The target is a YbgC/FadM family acyl-CoA thioesterase from Enterobacter.

Target sequence: MDLSLKVYQNDVDWGGILYHANYLHFFDQARTEWWSDIGFAGHLFGKESLLAFAIADIHIKYISPAFLHDELTIKTRLQSLKNTSLVFKQSMWRKEICLADAESVLVCVNIHDGGQQTYLPTC

Starting minibinder: PSPEEYEEEKRAARDSILYNQAAAEIGFDLPPDDDFKPENFEGIDFEELAKKSPEEVIEIFKEYLRKQQ

All structures and binding outcomes here are computed predictions, not measurements.

## Candidate 1

Q: Consider N20E/L30I. Does it raise, lower or preserve predicted binding?

A: It lowers it sharply. In the starting binder, helical Asn20 rests against target Leu51 and Cys108 and hydrogen-bonds to the target's Asn83 backbone, while loop residue Leu30 meets target Thr84. The mutant cannot be placed reliably. Burying a charge may be costly, but neither mutation is tested alone.

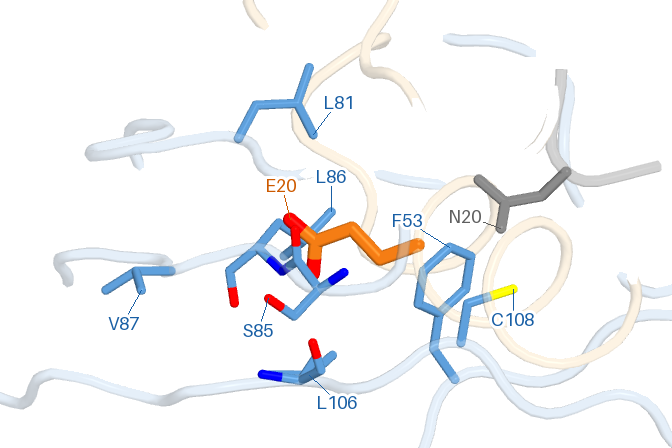
N20E overlaid on the earlier pose, with the old side chain gray, the new one orange, and target residues including Phe53, Leu81 and Cys108 blue. Dashes in these pictures mark polar contacts in a single prediction; the text goes by what most predictions agree on, which may be fewer bonds.

## Candidate 2

Q: Is Q21H/D33Q predicted to bind less or more avidly than the current lead?

A: Less avidly. Gln21, on the binder's first helix, hydrogen-bonds to the backbone of target Leu50. Histidine keeps contact with target Leu44 but loses that bond, a plausible cost. Binder loop position 33 only grazes the target either way.

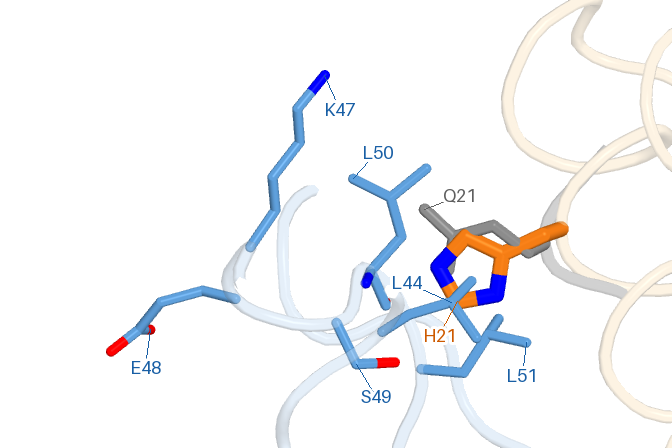
Q21H with target Leu44, Ser49, Leu50 and Leu51.

## Candidate 3

Q: Does predicted binding rise after A13W/F36L?

A: No, it falls steeply. The lead's helical Ala13 sits against target Trp34, and its loop residue Phe36 lies along target Leu81 and Lys82. One side chain grows and the other shrinks, but no dependable complex emerges to show which matters.

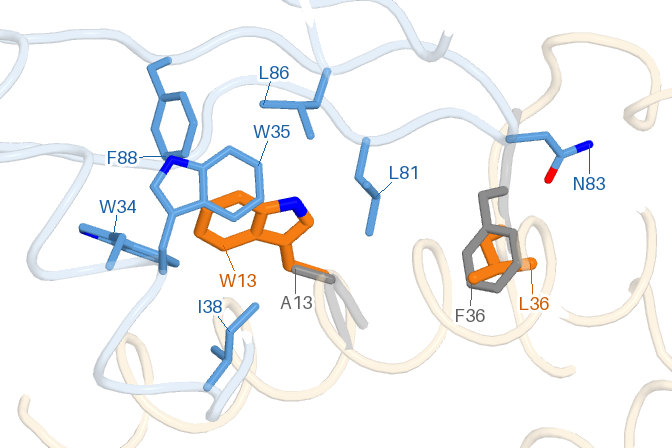
A13W/F36L with target Trp34, Trp35 and Leu81.

## Candidate 4

Q: Does Q21F/D34N tend to improve or spoil modelled binding?

A: It tends to spoil it. Binder Phe21 meets target Leu44 and Phe45, but its ring cannot hydrogen-bond to target Leu50 as glutamine does, which may explain the drop. The binder's loop keeps its backbone bond from position 34 to target Asn83, and even gains a salt bridge from Asp35 to target Lys82.

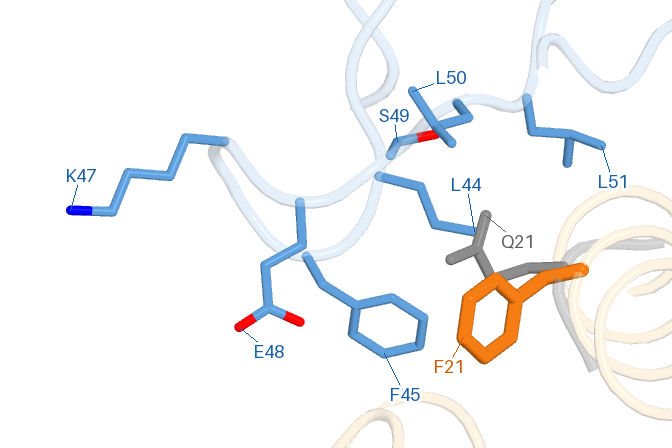
Q21F with target Leu44, Phe45 and Leu50.

## Candidate 5

Q: Consider N20L/E25Y. Does it raise, lower or preserve computed binding?

A: It roughly preserves it, and the lead stands. Binder position 20 trades its earlier contacts for nonpolar ones with target Leu44, Phe53 and Cys123. Along the helix, position 25 switches from target Leu50 to Lys47. New packing may offset what is lost.

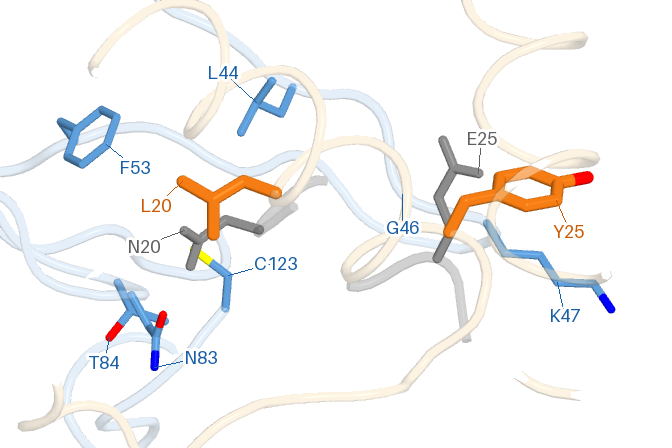
N20L/E25Y with target Leu44, Lys47, Phe53 and Cys123.

## Candidate 6

Q: Should we expect E9Y/P32W to bind less or more avidly?

A: Far less avidly, by prediction. The binder's helical Glu9 hydrogen-bonds to the backbone of target Leu78, which tyrosine only brushes. In the binder's loop, Trp32 gains contact with target Thr84 and Pro121. Losing either the hydrogen bond or proline's rigidity could outweigh that gain.

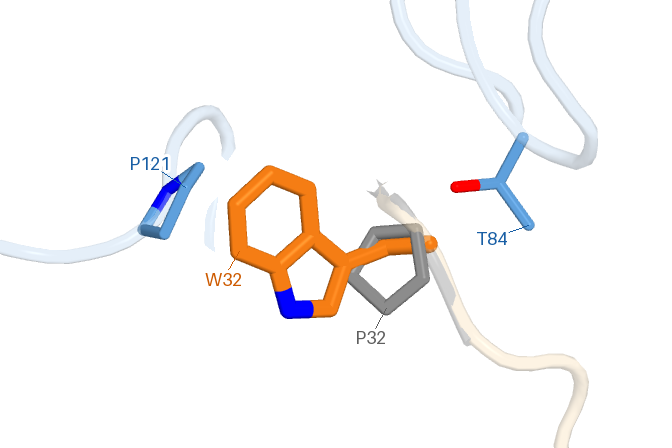
P32W with target Thr84 and Pro121.

## Candidate 7

Q: Does modelled binding rise after I17V/L18F?

A: No, it drops a long way. Both helical positions face a greasy patch: binder Ile17 touches target Trp35, Phe40 and Phe53, and binder Leu18 touches target Leu44 and Phe45. The new shapes may fit poorly, though there is no trustworthy structure to check.

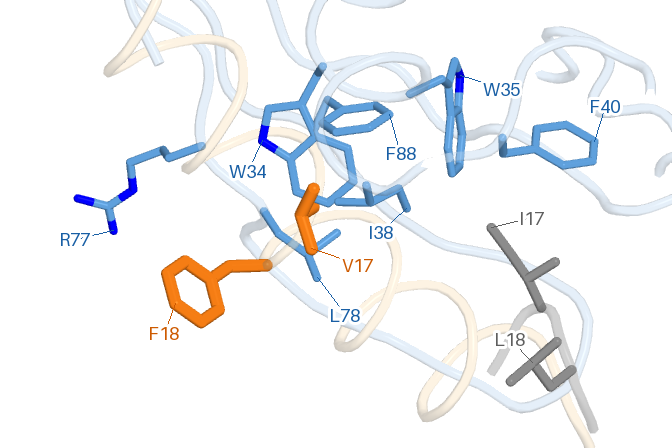
I17V/L18F overlaid on the earlier pose, with target Trp34, Trp35 and Phe40.

## Candidate 8

Q: Is I17L/D29L predicted to improve or spoil binding?

A: To spoil it. Binder Leu17 meets the same aromatic residues as isoleucine, and binder Leu29 adds a loop contact with target Leu120. These contacts do not explain the decline.

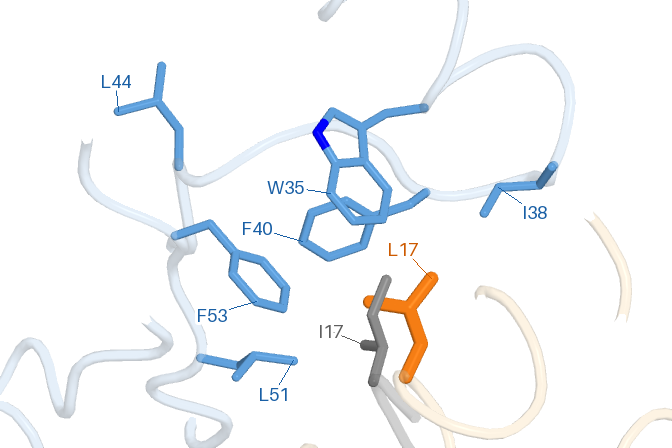
I17L with target Trp35, Phe40 and Phe53.

## Candidate 9

Q: Consider I17Y/P31L. Does it raise, lower or preserve predicted binding?

A: It about preserves it, so neither mutation is kept. Binder Tyr17 leaves target Trp35 but reaches Leu44 and hydrogen-bonds to the target's Leu51 backbone. Binder loop position 31 swaps its backbone bond to target Asn83 for simple packing. The changes may cancel.

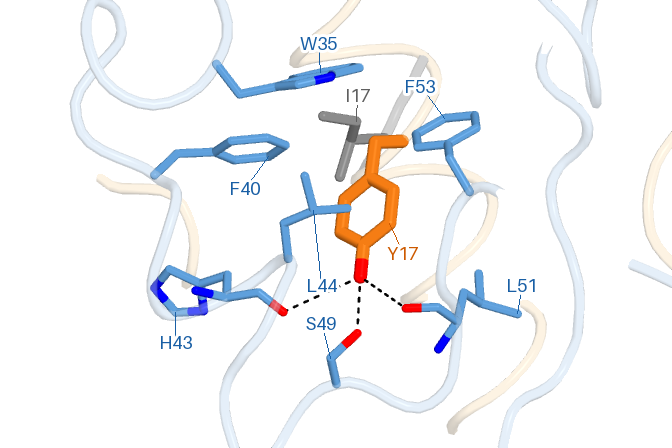
I17Y with target Phe40, Leu44, Leu51 and Phe53.

## Candidate 10

Q: Is I17V/D34Q predicted to bind less or more avidly than the current lead?

A: More avidly, and it becomes the lead. The binder's smaller Val17 keeps target Phe40 and Phe53 while releasing Trp35. Binder Gln34 retains the backbone bond to target Asn83 and adds another hydrogen bond there, perhaps thanks to its longer amide side chain. Neither mutation earns sole credit, but valine's presence here casts suspicion on L18F in candidate 7.

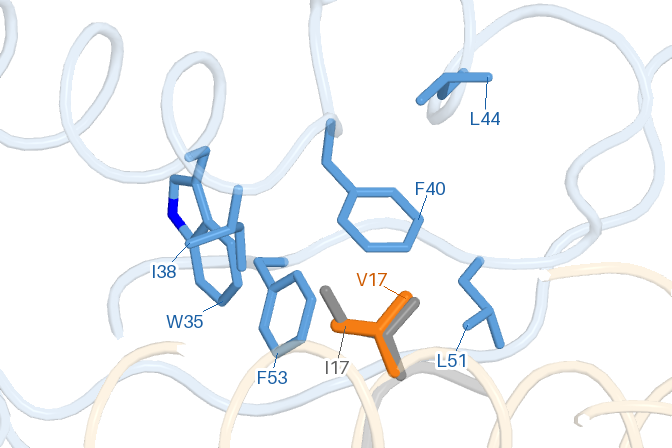
I17V with target Trp35, Phe40 and Phe53.

## Candidate 11

Q: Does computed binding rise after V17I/G27M?

A: No, it falls heavily, leaving no reliable bound structure. The binder's Gly27 has no lasting target contact. Since the starting binder accommodates Ile17, a reasonable guess is that the loop needs glycine's flexibility.

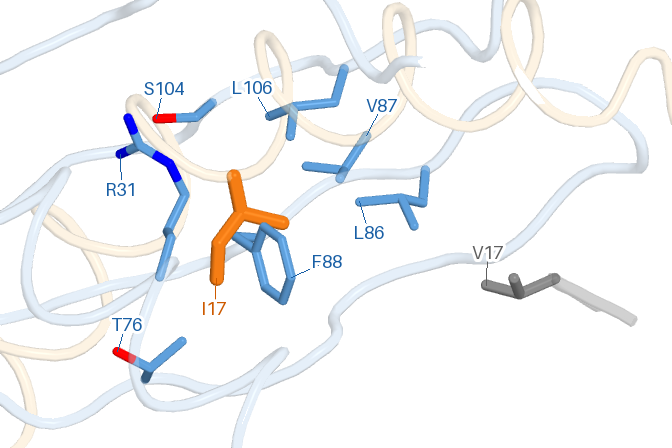
V17I overlaid on the earlier pose, with target Leu86, Val87 and Phe88.

## Candidate 12

Q: Does P1Q/S16M tend to improve or spoil predicted binding?

A: It tends to improve it, and both mutations join the lead. The binder's helical Ser16 touches only target Leu81, whereas methionine also reaches target Phe53, Asn83, Thr84 and Ser85. At the binder's tip, Gln1 loosens contact with target Arg77. Methionine's long, flexible chain probably fills unused space, though it is not tested alone.

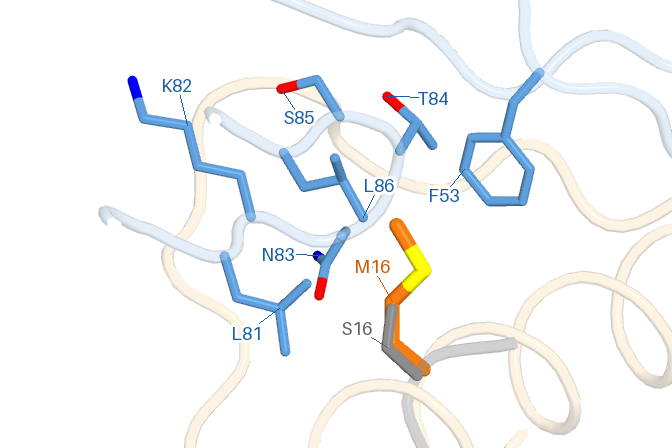
S16M with target Phe53, Leu81, Asn83 and Ser85.

## Candidate 13

Q: Consider L30I/E55D. Does it raise, lower or preserve modelled binding?

A: It roughly preserves it, leaving the lead unchanged. Binder Ile30 keeps target Thr84 and adds Asn83, while the shorter Asp55, on the binder's third helix, loses target Lys47. Tolerance of L30I here suggests that N20E drives the loss in candidate 1.

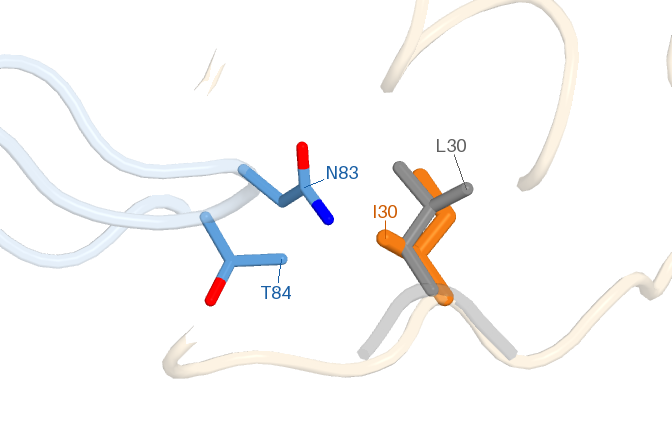
L30I with target Asn83 and Thr84.

## Candidate 14

Q: Is M16F/Q21I expected to bind less or more avidly than the current lead?

A: About equally, so the lead stays. Binder Phe16 keeps methionine's partners and adds target Leu86. Binder Ile21 meets target Phe45 but forfeits hydrogen bonds to target Ser49 and Leu50. Extra packing may compensate.

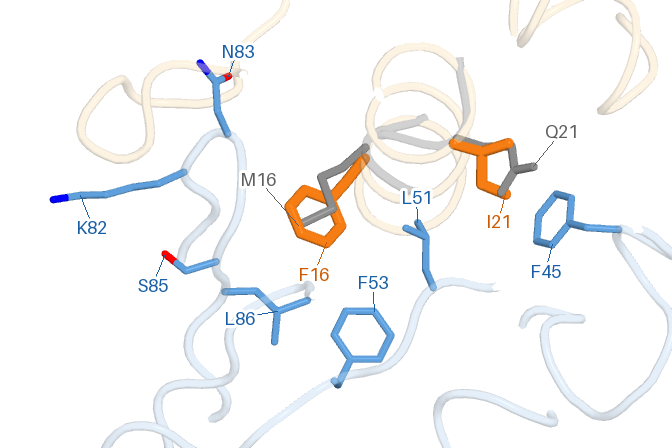
M16F/Q21I with target Phe45, Phe53 and Leu86.

## Candidate 15

Q: Does predicted binding rise after A13W/R14K?

A: No, it falls. Binder position 13 leaves target Trp34 for Trp35, Phe53 and Leu86, while its helical neighbour shifts from target Phe45 to Ile38. Both candidates carrying A13W do worse, hinting that bulk is unwelcome here, although each includes another mutation.

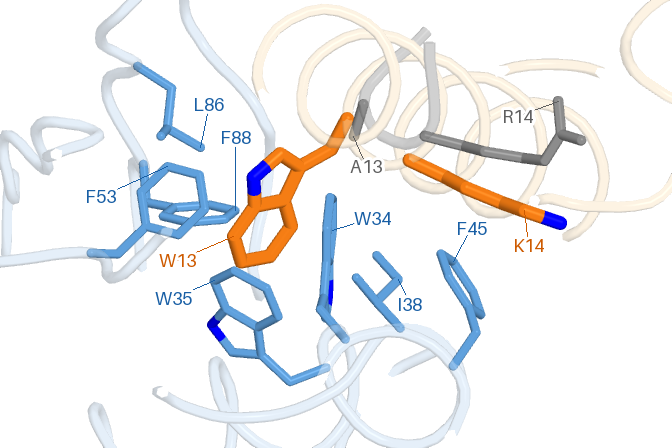
A13W/R14K with target Trp34, Trp35, Ile38 and Phe45.

## Candidate 16

Q: Does A13S/F36I tend to improve or spoil computed binding?

A: It tends to spoil it. Binder Ser13 adds a hydrogen bond to target Trp34, and binder Ile36 keeps the backbone bond to target Leu81. Binder Glu9 loses contact with target Arg77, but the contacts offer no clear explanation.

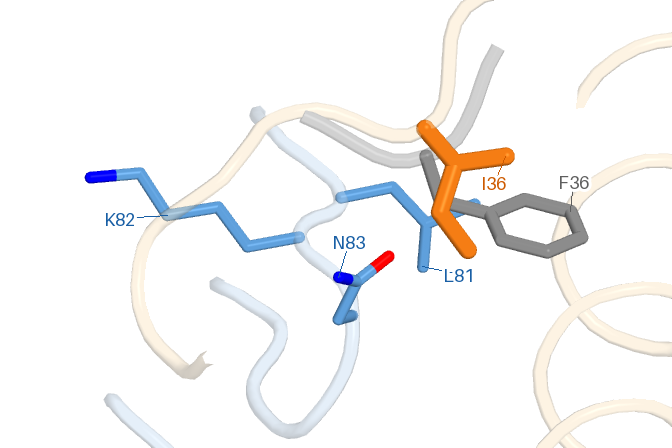
F36I with target Leu81, Lys82 and Asn83.

## What the predictions favor

The best design is candidate 12, which carries P1Q/S16M/I17V/D34Q and is predicted to bind far better than the start.

Final sequence: QSPEEYEEEKRAARDMVLYNQAAAEIGFDLPPDQDFKPENFEGIDFEELAKKSPEEVIEIFKEYLRKQQ

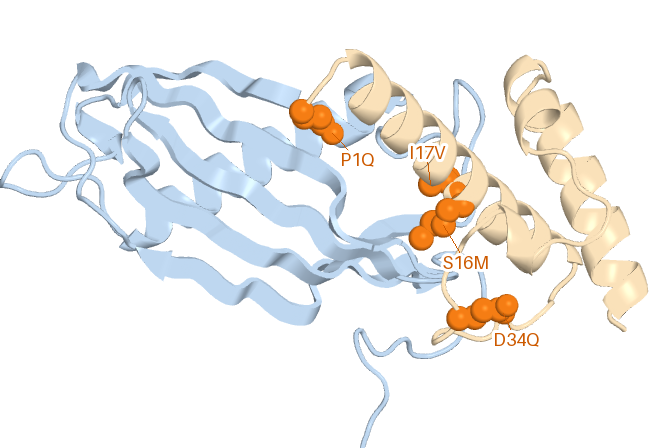
The final complex, with the target pale blue, the binder pale orange and the P1Q/S16M/I17V/D34Q side chains as orange spheres.

The predictions favor a helix that lays nonpolar side chains against the target's Trp34, Leu44, Phe45, Phe53 and Leu81. On the binder, that means a small alanine at 13, methionine or perhaps phenylalanine at 16, valine at 17 and leucine at 18. Results at 17 vary with the accompanying mutation, and even tyrosine can fit.

Polar contacts frame this core. Binder Tyr6 and Lys10 engage target Asp37, while binder Glu9, Asn20 and Gln21 hydrogen-bond to the target backbone at Leu78, Asn83 and Leu50, respectively. The binder's loop holds target Asn83 through Pro31 and Gln34, and target Leu81 through Phe36.

On the binder, the predictions discourage a negative charge at 20, aromatic rings at 13, 18 or 21, and replacing Glu9, Gly27, Pro32 or Phe36. Because every candidate pairs its mutations, these preferences remain inferences. Extra contact alone is a poor guide, since several candidates gain contacts and still lose predicted binding.